# Nanobody designs against a Hymenobacter DUF3168 protein

The target is a DUF3168 domain-containing protein from Hymenobacter: MAPGELLYAALQANPQTAALLGGRIRPNQLEAGAALPAVVYQLVNQQPSARTRRACTLSDEARLQLTVYAAGYAQMSTVALAVRKALADTSFSFDSEGDQYDEAGQIGGRRQDYTIRIPSPL

The starting nanobody, numbered sequentially along its chain: QVQLQESGGGLVQAGGSLRLSCAGSGRTFGRLVVAWFRQAPGKEREFVSSISSDGSDAVYRDSVKGRFTIARDNAANAVYLQMNSLKPEDTAVYYCAAVSYYSPNVYWGQGTQVTVSS

The predicted pose of the binder on its target:
Amino acid sequence: MAPGELLYAALQANPQTAALLGGRIRPNQLEAGAALPAVVYQLVNQQPSARTRRACTLSDEARLQLTVYAAGYAQMSTVALAVRKALADTSFSFDSEGDQYDEAGQIGGRRQDYTIRIPSPL
Amino acid sequence: QVQLQESGGGLVQAGGSLRLSCAGSGRTFGRLVVAWFRQAPGKEREFVSSISSDGSDAVYRDSVKGRFTIARDNAANAVYLQMNSLKPEDTAVYYCAAVSYYSPNVYWGQGTQVTVSS
């Protein structure tokens, strides 16, 4: 299962994030006029495990960034915390977070970086 | 603190309809997102639908889109789930939940049984 599908499933399994976000968990970019709050995610990279270089690896390590967009800073902070809590009991490992501004959408967001190990597609 | 009570469940034949109600207490109910979840025996609880606090934005699980409609009446402190074209796989205990944009609390109702016979 791709990292984005795993993210979607994890957020749908958690009552708080499912209720707040619904299906507003999209790849790549926030569409103009999108309903808020929403999560936009991006697969940053995916590579074989660095610990297994003598043979084909059985797993990949994926880096996934997601950004929480919301109607205001307080809402953004609450939703971002809910997302982090929802993923804490999953295979996603939280790496960092910070605020950013999305020039295309003219909107601020909170970016979170995660790592997940998944079965190799090979 | 918010308390929730579901009603409107029951036994219905496939293809039939039911309307669930979620009655909320307290002044803050109208500021909360309200969602419906369901749990069939031996399965995990799953999201069904949610509605924003002002009622302007509704979200549905893909398997119920076009069959279920969520609505709210903040004057009555109630949220409704109209369930049409019911299928046996819709059989579950249905729960309403209230969630804040601004705090971590999730308030749950006690659940109402929906049984769809073929």

All structures and outcomes here are computed rather than measured, and real binding may differ.

## CDR2 and the target's R24

The first design substitutes D to Y at position 57, where the binder's aspartate forms a salt bridge with the target's R24. Predicted binding is far weaker than for the starting nanobody, which remains the template for further substitutions. No reliable pose emerges, probably because neutral tyrosine cannot replace the charge pairing.

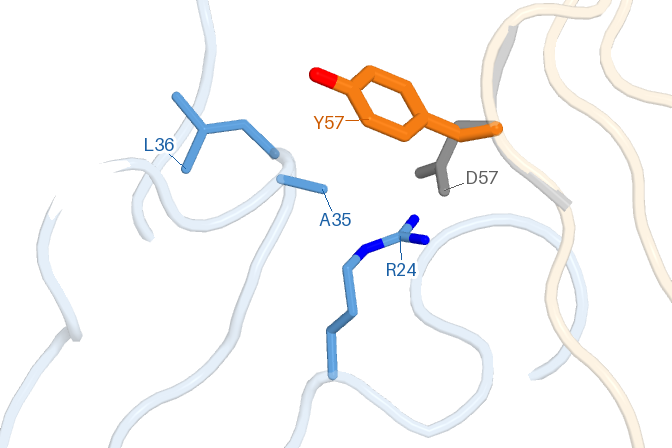
D to Y at position 57, overlaid on the earlier pose near target R24, A35 and L36, with the old side chain gray, the new one orange and target residues blue. These views use one predicted model apiece and draw its polar contacts as dashes; the text goes by what most predictions agree on, which may be fewer bonds.

## CDR1 and CDR3 along the target's helices

Next come G to S at position 30, which has no stable target contact, and S to G at position 103, whose backbone hydrogen-bonds to the target's Q16. The prediction flags an affinity gain, and both enter the template. S30 makes no lasting contact either, while G103 keeps the hydrogen bond, which needs no side chain. Binder F47 gains the target's G22, and binder Y101 loses its P37. Neither substitution can be credited alone.

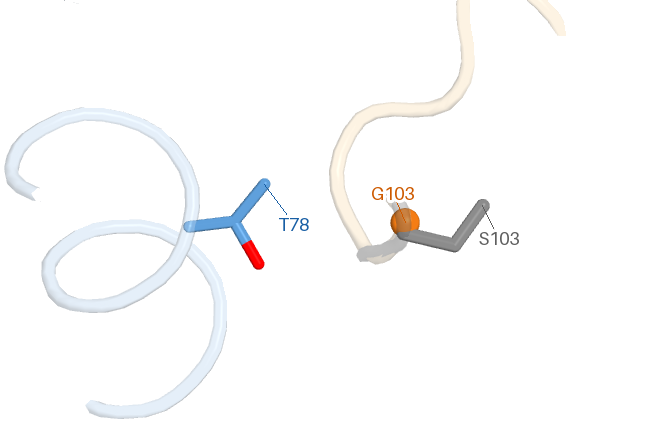
S to G at position 103, with target T78.

In CDR3, S to I at position 100 replaces a serine that only grazes the target's L20 and T78. This variant is predicted to perform far worse than the template. The model cannot place it with confidence, perhaps because a bulky, branched side chain disturbs the loop's shape.

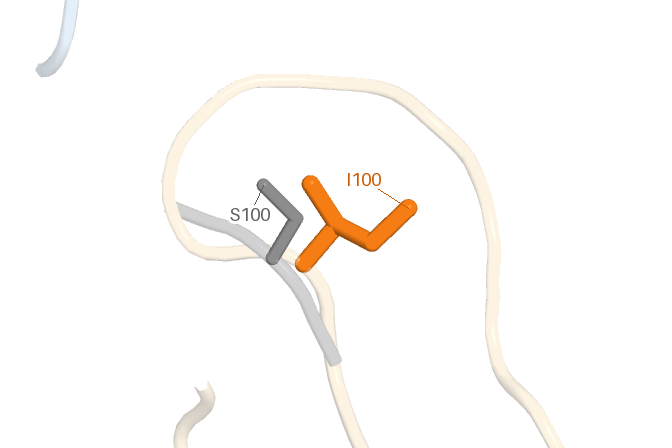
S to I at position 100, overlaid on the earlier pose, with no target residue close enough to draw.

V to I at position 33 enlarges a CDR1 side chain resting on the target's A19. The variant is expected to be a weaker binder than the template. I33 reaches L20 as well as A19, but binder Y101 loses its backbone hydrogen bond to target T78. The extra methylene may nudge the partners out of register.

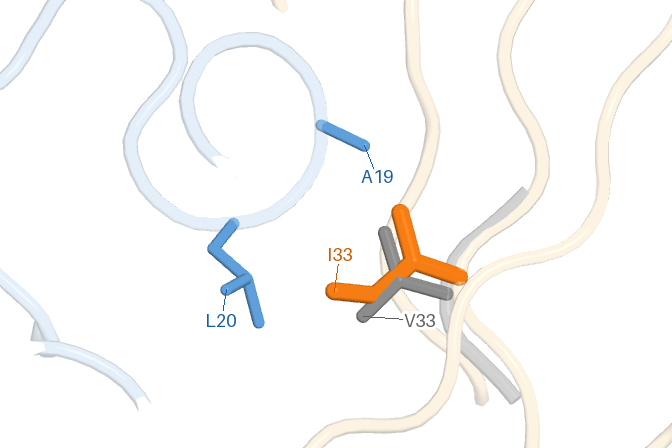
V to I at position 33, beside target A19 and L20.

## Around the target's A19, L20 and T78

The binder's S50 lies against the target's A19 and hydrogen-bonds to its backbone. With S to V at position 50, predicted affinity declines sharply, and no convincing complex forms. Valine has no hydroxyl, so it may crowd a polar backbone group while offering it no partner.

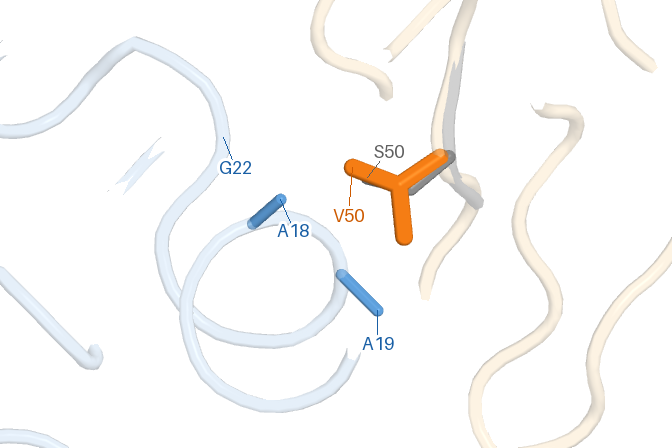
S to V at position 50, overlaid on the earlier pose near target A18, A19 and G22.

S to H at position 100 returns to the serine that brushes target L20 and T78. Modelled binding is much weaker than the template's, again without a dependable pose. Polar histidine fares like nonpolar isoleucine, suggesting that size is the difficulty.

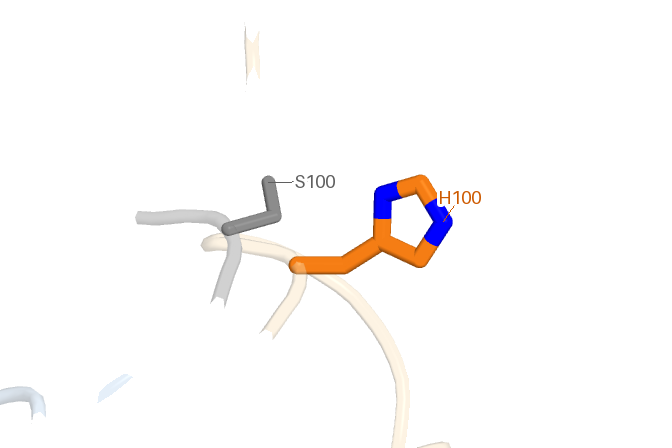
S to H at position 100, with no target residue close enough to draw.

Another design pairs Y to D at position 102 with G to H at position 103. The binder's tyrosine covers target A74 and Q75, and its glycine makes the backbone bond to Q16. The model flags an affinity loss. D102 merely skims T78, and H103 only brushes Q16 and T78. Losing either the aromatic packing or the hydrogen bond could be responsible.

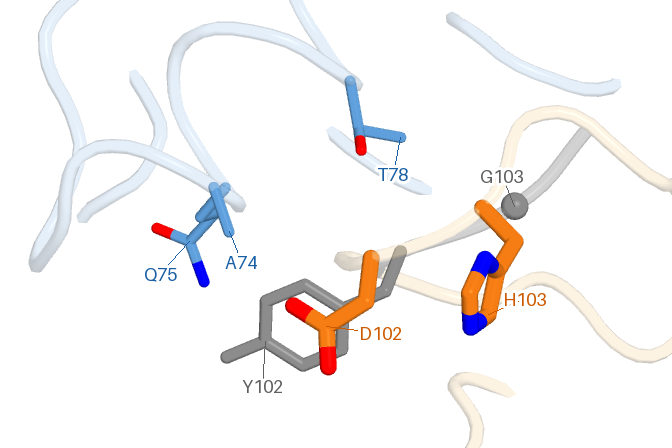
Y to D at position 102 and G to H at position 103, near target A74, Q75 and T78.

S to R at position 56, a CDR2 site without lasting target contact, comes with G to S at position 103, the backbone partner of target Q16. The variant performs worse than the template in the prediction. R56 finds no steady partner and S103 keeps the bond, but binder D57 loses its salt bridge to R24. The new arginine might compete for D57 or repel R24, though the serine's role cannot be separated.

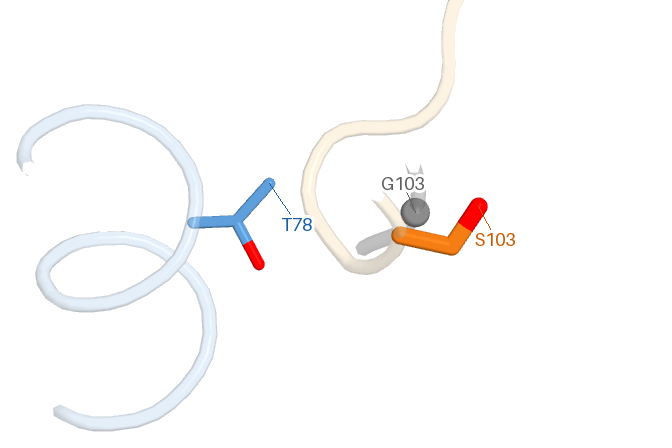
G to S at position 103, with target T78.

V to S at position 33 and S to A at position 50 alter residues that both sit against the target's A19, with S50 also bonding to its backbone. The result is a weaker predicted binder, docked in a different pose. S33 now hydrogen-bonds to target E5, while A50 just reaches L6. Together, the smaller side chains may no longer hold A19 in place.

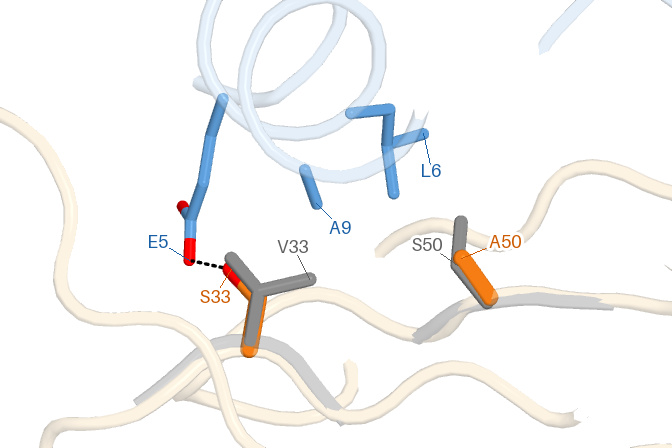
V to S at position 33 and S to A at position 50, with the old binder overlaid on the new pose near target E5, L6 and A9.

## The margins of CDR1 and CDR3

R to E at position 31 reverses the charge of a binder residue with no consistent target contact. Predicted affinity improves, and E31 joins the template. It makes no stable contact either, and binder S50 stops packing against target A19. The contacts do not explain the gain.

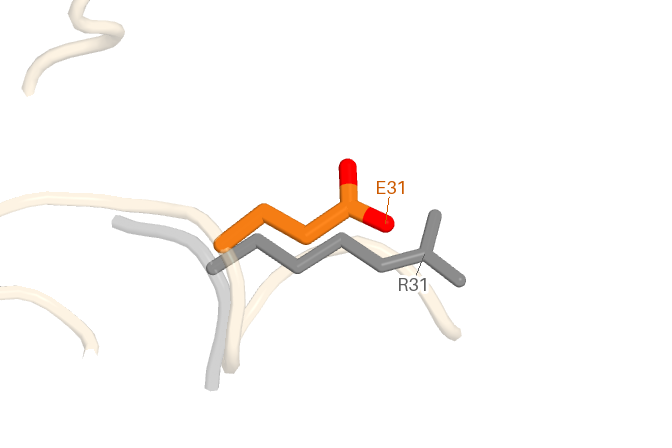
R to E at position 31, with no target residue close enough to draw.

V to N at position 33 replaces the valine on target A19, while P to Y at position 104 replaces a proline in light contact with target Q16 and K85. Computed binding is far weaker than the template's, and the pose is unresolved. A polar amide may suit A19 poorly, or CDR3 may need proline's rigidity.

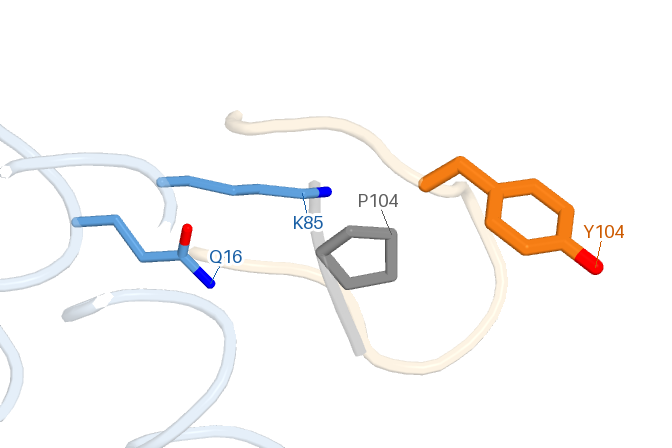
P to Y at position 104, overlaid on the earlier pose near target Q16 and K85.

## CDR2 and the target's G22 loop

V to F at position 59 changes a CDR2 residue lying against the target's G22. The prediction flags a large affinity gain, and F59 enters the template. The ring spans G22 and G23, and binder Y101 regains target P37. Glycines leave their backbone exposed, which probably gives a flat aromatic ring a good surface to lie on.

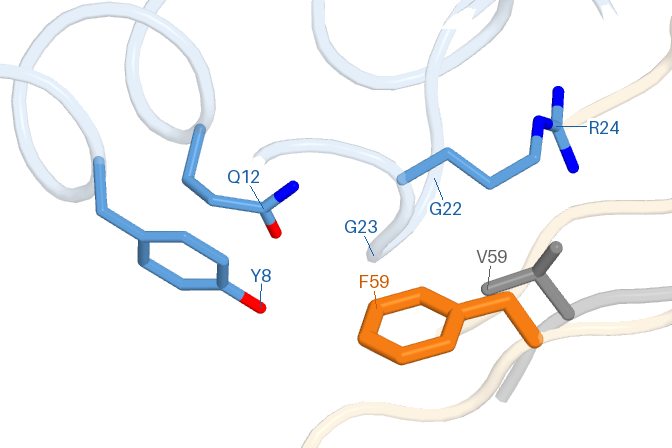
V to F at position 59, among target Y8, Q12, G22, G23 and R24.

The next design combines V to I at position 33, on target A19, with F to V at position 59, on G22 and G23. It is predicted to perform much worse than the template. I33 shifts to L20, V59 covers only G22, and binder V99 loses target Q16. Both substitutions probably contribute, since each residue was less favorable in its earlier individual comparison.

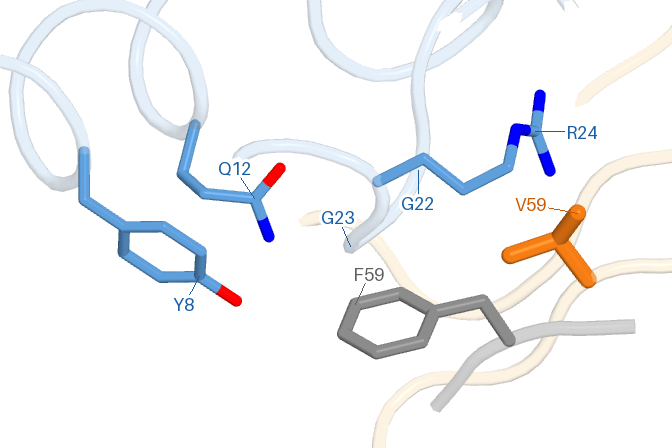
F to V at position 59, among target Y8, Q12, G22, G23 and R24.

## CDR3 between the target's Q16 and T78

The binder's Y101 nestles against target L20, P37 and Q75, and its backbone bonds to T78. Y to F at position 101 comes with G to S at position 103, the backbone partner of Q16. This variant is expected to be a far weaker binder. F101 keeps the tyrosine's contacts and adds V79, but S103 only grazes Q16 and T78, and binder Y102 loses Q75. Serine supported the Q16 bond in earlier designs, so it cannot simply take the blame.

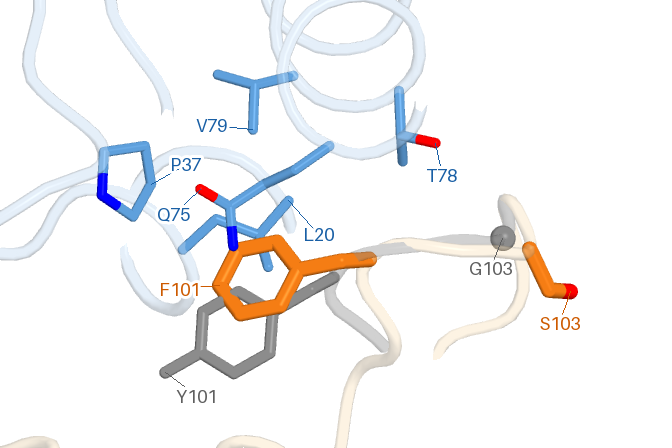
Y to F at position 101 and G to S at position 103, near target L20, P37, Q75, T78 and V79.

Y to H at position 101 changes that same tyrosine alone, amid target L20, P37, Q75 and T78. Predicted affinity falls steeply. H101 retains all these contacts and even adds a hydrogen bond to Q75, so they do not account for the loss. A smaller, more polar ring may fill the site less well.

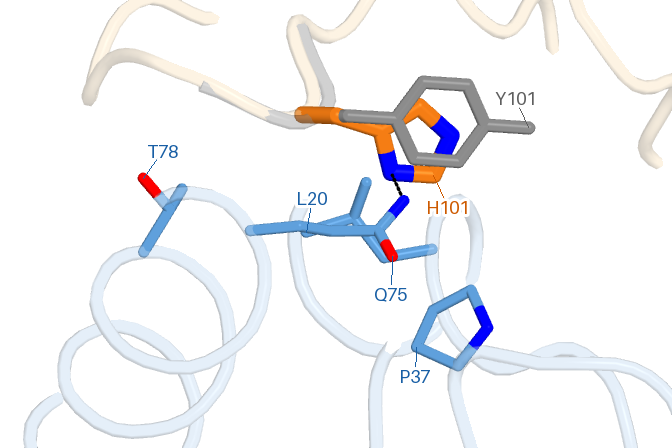
Y to H at position 101, near target L20, P37, Q75 and T78.

S to A at position 100 trims the serine skimming target L20 and T78, while G to F at position 103 adds a ring to the residue bonded to Q16. Modelled binding is far weaker than the template's. A100 only brushes L20, and F103 loses the hydrogen bond, making slight contact with Q16 and T78. Histidine at 103 also lacked that bond, hinting that bulk displaces the backbone, though neither ring was tried alone.

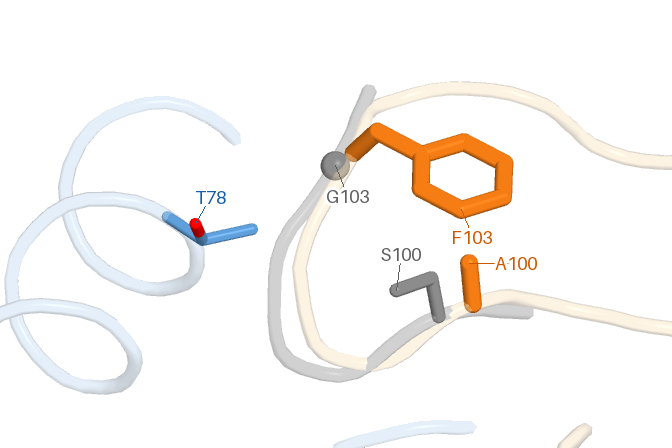
S to A at position 100 and G to F at position 103, with target T78.

## The target's glycine loop and adjoining helix

F to N at position 59 replaces the binder's ring over target G22 and G23. The model flags a large affinity loss. Like valine, asparagine reaches only G22, supporting the idea that this spot rewards a broad, flat side chain.

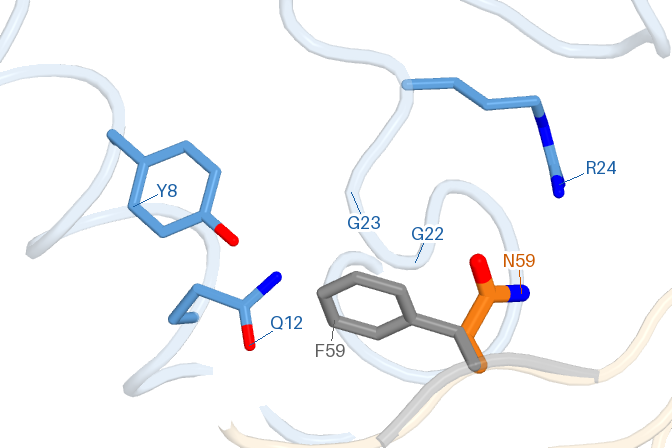
F to N at position 59, among target Y8, Q12, G22, G23 and R24.

V to I at position 99 lengthens a CDR3 residue seated against target Q16, A19 and L20. The variant is predicted to perform far worse than the template. Its partners are unchanged and offer no explanation, though the site may be too snug for another carbon.

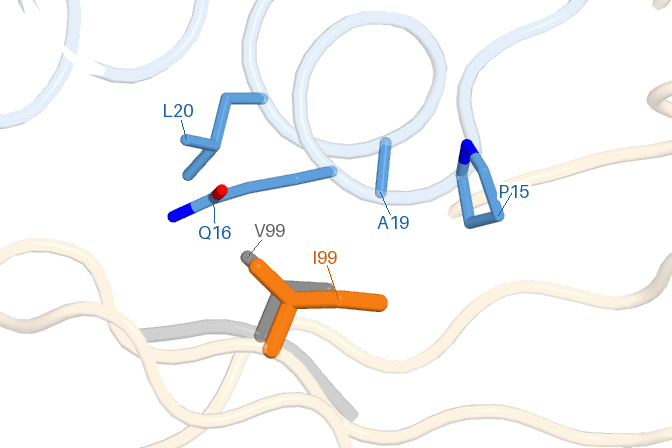
V to I at position 99, against target P15, Q16, A19 and L20.

## What this target wants

The best design overall carries G to S at position 30, R to E at 31, V to F at 59 and S to G at 103. It has a confidently modelled interface and is predicted to bind far better than the starting nanobody.

Its sequence is: QVQLQESGGGLVQAGGSLRLSCAGSGRTFSELVVAWFRQAPGKEREFVSSISSDGSDAFYRDSVKGRFTIARDNAANAVYLQMNSLKPEDTAVYYCAAVSYYGPNVYWGQGTQVTVSS

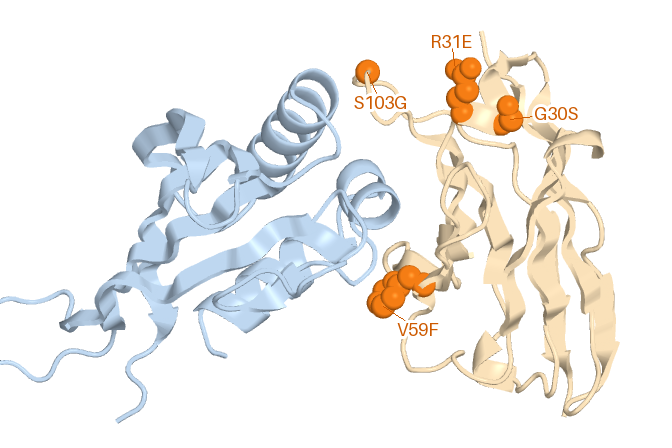
The final complex, with the target pale blue, the binder pale orange and side chains that differ from the start as orange spheres.

The predictions favor a close, nonpolar fit around the target's P15 to L20, supplied by binder V33, A35, V99 and V106 with framework F37, F47 and W108. Beside this patch, they favor an aromatic ring at binder position 59 over target G22 and G23, and an acidic residue at 57 facing R24. In CDR3, they favor tyrosines at 101 and 102 around the target's Q75, with the backbones of Y101 and G103 bonding to T78 and Q16. Serine remains preferred at binder positions 50 and 100, while S30 and E31 come with predicted gains despite making no steady contact.

The predictions argue against enlarging binder positions 33, 50, 99 or 100, shrinking the ring at 59, or removing the charge at 57. Rings at 103 also look unpromising, though they were only tried alongside other substitutions. Even an added contact can accompany weaker predicted binding, as I33 and H101 show.